Client: The target is a SET domain-containing protein from Cellia, possibly just one domain of it: METCVLIPQEFALAVTGVGARHSSEQTATVWSSVPIPQGRLCYPFQGTVRIDNLAIFTALPDDDIRHRFGLYDEITSVNGRTVRHCNWIRFLRVSETYGPQVNVVCAKVKGEPIYEIVKAIPSHQELVVYYLPEGPEELFFIRMRSQLYRQTMDSILEGKHQPPIPF

The starting design is this minibinder: GEIRRYPGFPAQIEVLVLPEGEDEVIIHFRASAEALASEEFSRLARALIREVARENPDADIVAMYTNQ

A model of the two together, with the target as the first chain:
Amino acid sequence: METCVLIPQEFALAVTGVGARHSSEQTATVWSSVPIPQGRLCYPFQGTVRIDNLAIFTALPDDDIRHRFGLYDEITSVNGRTVRHCNWIRFLRVSETYGPQVNVVCAKVKGEPIYEIVKAIPSHQELVVYYLPEGPEELFFIRMRSQLYRQTMDSILEGKHQPPIPF
Amino acid sequence: GEIRRYPGFPAQIEVLVLPEGEDEVIIHFRASAEALASEEFSRLARALIREVARENPDADIVAMYTNQ
């Protein structure tokens, strides 16, 4: 099997270093292929990538945050060739801080990792994800800041429960 | 960027070659996952990448893959 790319239609996998004269490690990143509206939800199961003719062999460190947020990334050897089979989130650029570069936020909602587009993304712009801390109470408070929860904040502020306390 | 036709690709595989500044050429392949996984696509894509690299020896070549 050659390279198999199944990825949400709004995204593109960009692989650099193709056509290089040497066997060098290529890199991959995820980009918008069309404009993506704020509030779009995406899930790890929505795409997989199998690479057995691309030189993308780097394993993530064991402590990479993505391992806790739905990452699937298997690297095997077949007849001396390295083969990677992973989901699409493997190649997202991760920001350790929430800032203007971030256009995706990932949090667990009822145990499920959900990726939300938190600002509109023009075509052909790289996705940069920020991972919200785990923990039910911390996630609840932090989710008040995310676009995933803006629709629910009106119900919270209207008042069956005391509002969350900002940290 | 200029749209270039590349003979030999099946109609269900869209191919677009885009210069991106002076130092980068993007080759965008848009097709179903099944088409992108085929041996035919691999052969044709490899040939196109080699031709673009020959035409642009100082440019980084980026292959982009999108499902239809």

Consultant: The structures and effects we discuss are predictions from a structural model, plausible but not verified by measurement.

Client: With the starting design as the reference, what does A53→P/V62→A do?

Consultant: It is predicted to impair binding. V62, on the binder's third strand, covers target A14 and T16, while alanine reaches only T16. P53, in the second helix, adds target V18 to its contact with G19, but binder M64 loses target W31. Either reduced packing or proline's strain on the helix could be responsible.

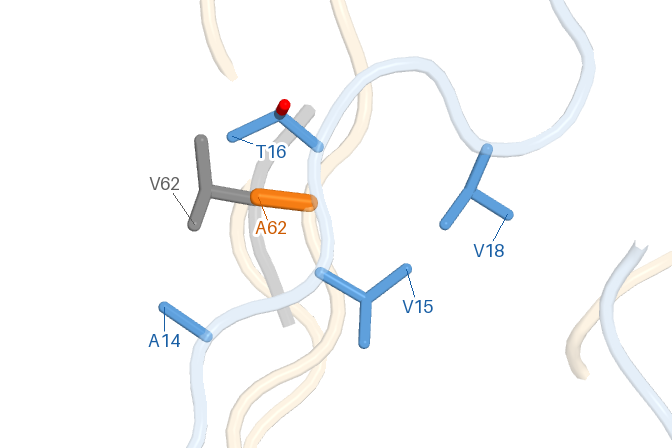
V62→A beside target A14, V15, T16 and V18, with the old side chain gray, the new one orange and target residues blue. Each close-up shows one of several predicted models, with close polar atoms joined by dashes; the text goes by what most predictions agree on, which may be fewer bonds.

Client: What about I26→L/I49→F/Y65→S?

Consultant: Predicted affinity decreases sharply, and the variant has no reliable placement on the target. In the reference, binder I26 makes no lasting contact, I49 rests on target V18, and Y65 pairs its backbone with target L13 while covering V15. Serine would remove that aromatic cover, though the substitutions cannot be separated here.

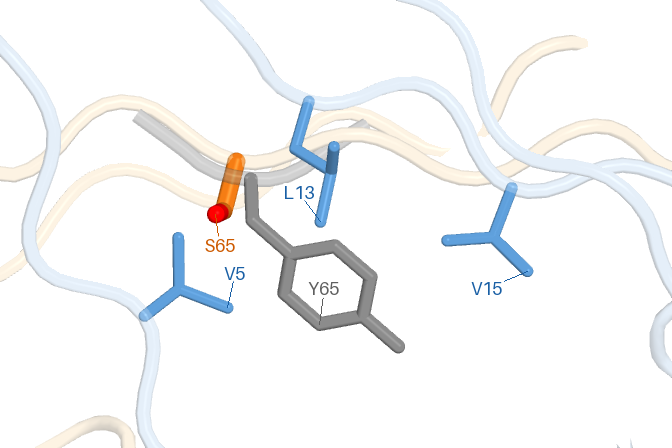
Y65→S overlaid on the reference pose, near target V5, L13 and V15.

Client: How does I49→L/I61→W/A63→F fare?

Consultant: It ranks lower. All these binder positions originally pack against target V18. F63 still does, but L49 and W61 only graze it, and position 61 loses its backbone hydrogen bonds to target G17 and V18. Bulky rings may crowd this end of the paired strands.

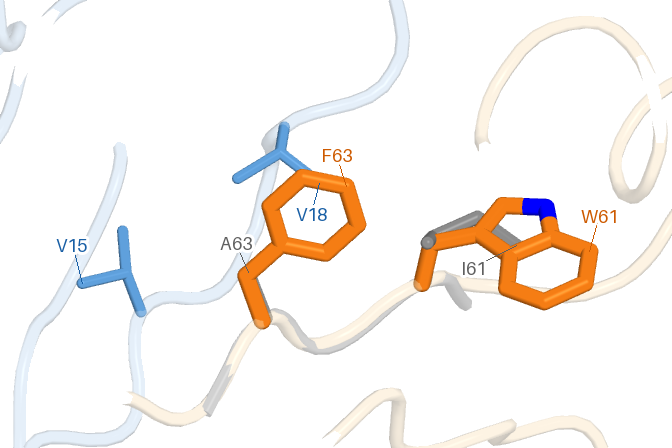
A63→F and I61→W beside target V15 and V18.

Client: And A63→G/M64→L?

Consultant: The pair is expected to reduce affinity greatly, and the model cannot settle on a bound arrangement. Binder A63 normally forms a backbone hydrogen bond with target V15, while M64 lies against target A14 and W31. Glycine may loosen the strand, and branched leucine may fit less well than flexible methionine.

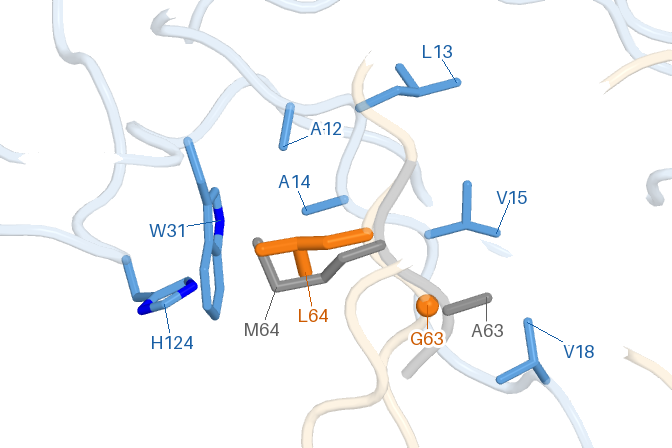
M64→L and A63→G with target A12, L13, A14, V15, V18, W31 and H124.

Client: What happens with A63→V/T66→L/N67→V?

Consultant: This variant is predicted to bind far more weakly, again without a trustworthy pose. Besides enlarging position 63, it makes the end of the binder's third strand hydrophobic. There T66 brushes target Q9, F11, A12 and S33, and N67 brushes I7 and Q9. Those partly polar surroundings may suit the original residues better.

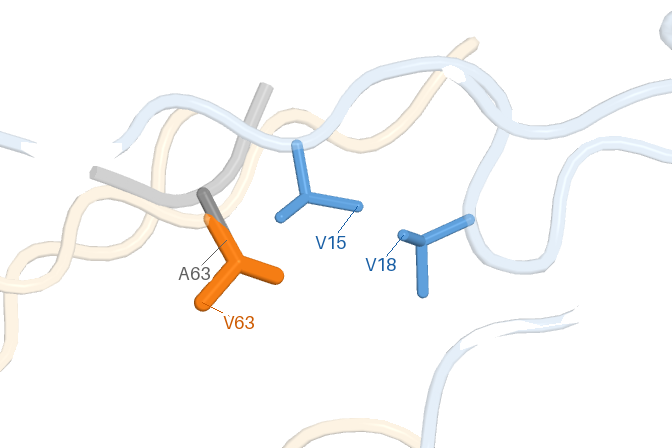
A63→V beside target V15 and V18.

Client: How about A33→W/I61→L/A63→V?

Consultant: Predicted affinity is essentially unchanged. Binder V63 keeps both the backbone bond to target V15 and the packing on V18, so valine can fit here. L61 loses its backbone pairing, while W33, in the first helix, makes a new contact with target T48. Gains and losses may cancel.

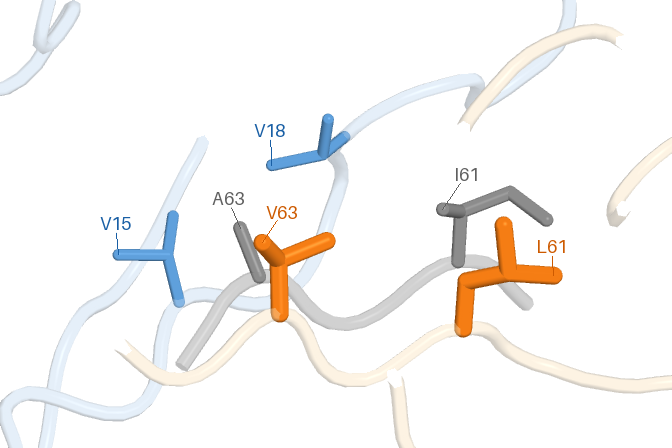
I61→L and A63→V next to target V15 and V18.

Client: What is the prediction for R46→T/I61→V/N67→V?

Consultant: The variant ranks lower. Binder V61 preserves isoleucine's backbone bonds and its packing on target V18, and V67 now rests on target Q9. Position 46, in the second helix, merely trades a glancing contact with target N53 for one with D52. These contacts do not explain the decline.

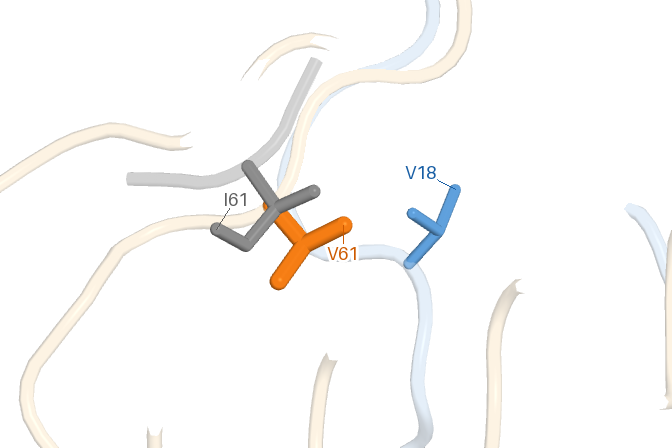
I61→V beside target V18.

Client: And A37→V/S42→M/Y65→W?

Consultant: Together they are predicted to impair binding. Binder V37 reaches target T3, and M42 replaces serine's hydrogen bond to target N53 with packing on M1. W65 keeps tyrosine's contacts, but farther along the strand, I61 loses its bond to target G17, V62 leaves A14 and A63 leaves V18. The larger side chains may shift the binder out of its close fit.

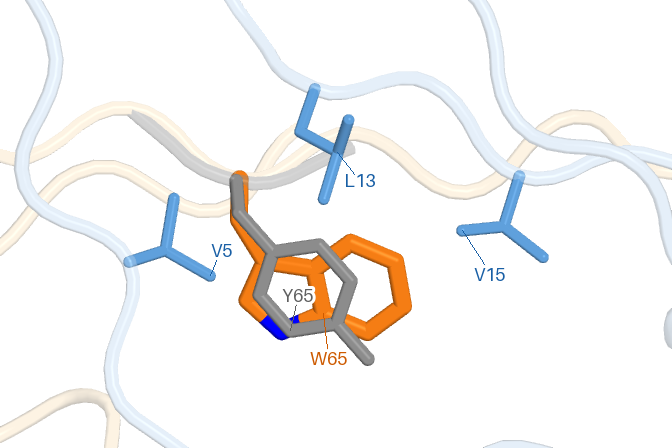
Y65→W among target V5, L13 and V15.

Client: What does L16→E/E24→L/I26→L do?

Consultant: It is expected to enhance affinity, and this variant becomes the reference. These positions, on the binder's first two strands, had no persistent target contacts. Now L26 packs against target W31 and H124, E16 lightly touches H124, and L24 stays clear. Binder R30 also gains hydrogen bonds to target S33, although I61 loses its bond to G17. Leucine against aromatic rings is a plausible benefit, but no single substitution can take the credit.

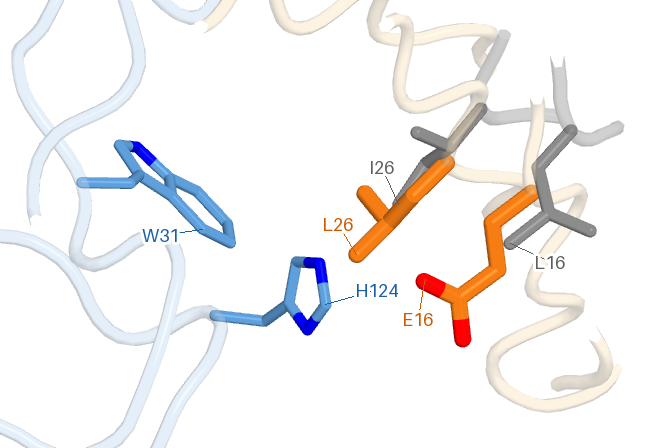
I26→L and L16→E near target W31 and H124.

Client: On that reference, what about I49→F/Y65→S?

Consultant: Predicted affinity decreases steeply. Binder S65 keeps the backbone bond to target L13 but no longer covers V15. Both F49 and I61 lose their packing on target V18. Backbone pairing seems insufficient without hydrophobic side chains covering the target strand.

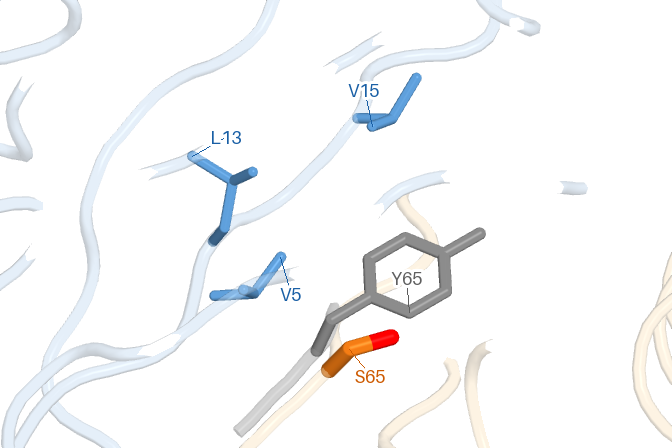
Y65→S with target V5, L13 and V15.

Client: And R46→E/I49→F?

Consultant: It ranks about level with the reference, which stays. Binder F49 packs on target V18 as isoleucine does, and neither residue at 46 holds a target contact. Since phenylalanine is tolerated here, Y65→S is the likelier cause of the large losses in both variants containing it.

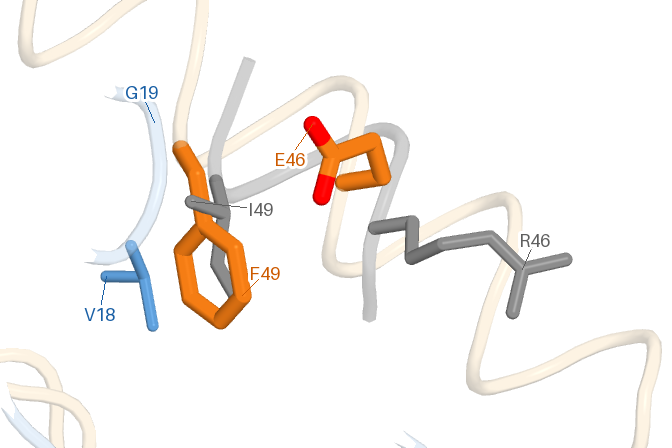
I49→F and R46→E, shown with target V18 and G19.

Client: What if we revert two positions, with E16→L/L26→I?

Consultant: That variant is predicted to bind more weakly. Binder I26 still contacts target W31 and H124, and L16 packs on H124, but binder L18 loses that histidine. The precise fit around the ring may matter more than simply touching it. Because L24 remains, the comparison supports E16, L26 or both as useful.

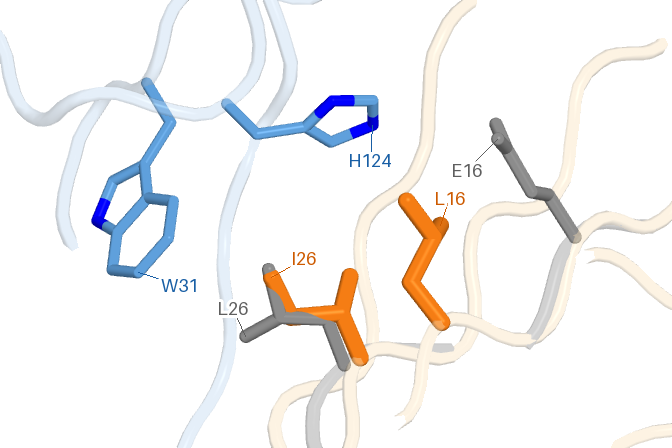
L26→I and E16→L beside target W31 and H124.

Client: How does L18→V/A53→V/V62→A fare?

Consultant: It ranks far lower. Shortening binder residue 18, on the first strand, removes its contact with target H124, and L26 loses both W31 and H124. A62 again misses target A14, while V53 only skims target V18 and G19. Binder I61 gains backbone bonds, which apparently cannot make up for the lost packing.

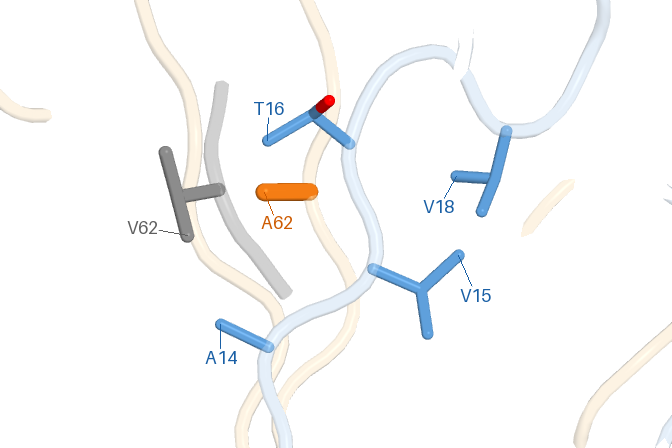
V62→A near target A14, V15, T16 and V18.

Client: What about D60→L/A63→V/Y65→F?

Consultant: The combination is expected to reduce affinity. Binder F65 retains tyrosine's contacts with target L13 and V15. V63 keeps its backbone bond but loses the packing on target V18. L60, on the same strand, makes only faint contact with target T16 and R21. Removing an acidic residue near that arginine may be costly, though the cause is uncertain.

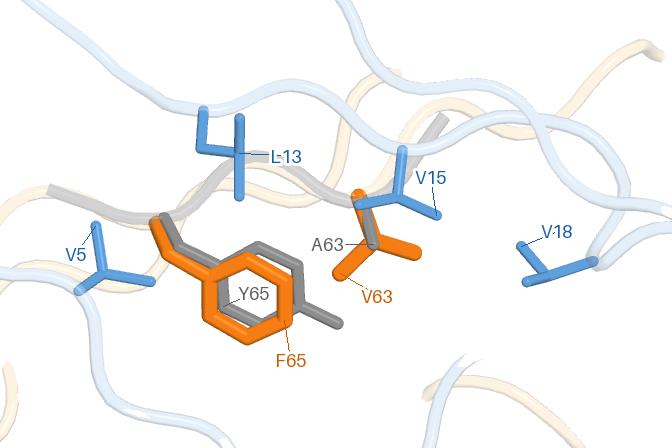
Y65→F and A63→V with target V5, L13, V15 and V18.

Client: And R46→E/A59→H?

Consultant: Predicted affinity increases, making this the new reference. Binder H59, in the loop before the third strand, lightly touches target R21, where alanine had no lasting contact. Position 46 still has no stable partner. R46→E brought no gain alongside I49→F, which hints at a role for histidine, but so light a contact explains little.

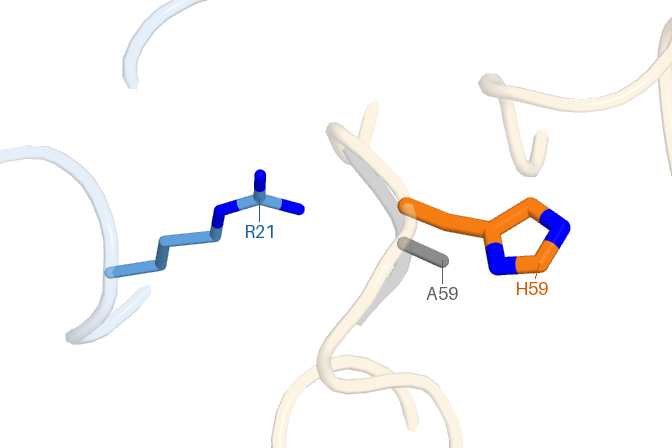
A59→H beside target R21.

Client: What does A63→T/M64→V do?

Consultant: It is predicted to impair binding severely. In the reference, binder M64 spans target A12, A14, W31 and H124. Valine keeps only A14 and picks up F167, while binder L18 and L26 also lose their contacts in the W31 and H124 patch. T63 retains the backbone bond to target V15 and packs on V18. The pattern suggests that methionine's reach holds this cluster together, though its substitution is not isolated.

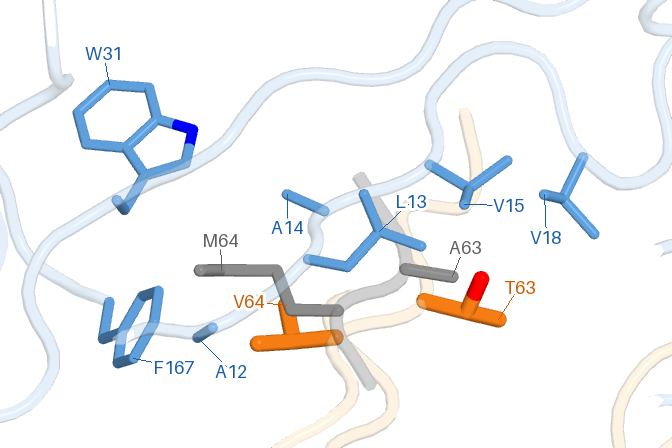
M64→V and A63→T with target A12, L13, A14, V15, V18, W31 and F167.

Client: Which design is best overall?

Consultant: The one carrying L16→E/E24→L/I26→L/R46→E/A59→H. It ranks far higher than the start, and its interface is modelled with confidence: GEIRRYPGFPAQIEVEVLPEGEDLVLIHFRASAEALASEEFSRLAEALIREVARENPDHDIVAMYTNQ

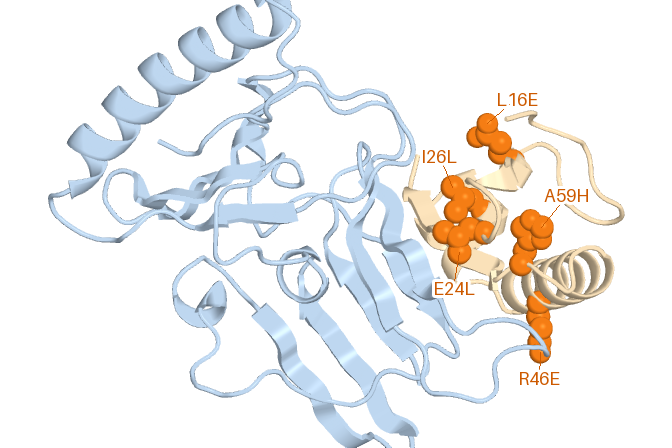
The whole final complex, with the target pale blue, the binder pale orange and side chains that differ from the start as orange spheres.

Client: So what does this target want from a binder?

Consultant: The predictions favor a strand paired with the target's own, with binder A63 and Y65 making backbone bonds to target V15 and L13. On one face, they favor an aromatic at binder 65 over target V15 and I51, and hydrophobic residues at 49 and 61 against target V18. Alanine suits 63, with valine tolerated in one setting. On the other face, they favor V62 over target A14 and T16, and a long, flexible M64 joining L18 and L26 around target W31 and H124.

The edges of the modelled interface are largely polar. Binder H28 hydrogen-bonds to target H124, R30 and T66 to S33, D60 to H22, N67 to the T48 backbone, and the backbone of P57 and D58 to R21. Binder L36 and A37 add packing on target V49 and R50.

The predictions argue against shortening binder 18, 62, 64 or 65, putting glycine at 63, crowding 61 and 63 with rings, or making 60, 66 and 67 hydrophobic. Each of those warnings comes from combined substitutions, so the overall pattern is firmer than any single assignment.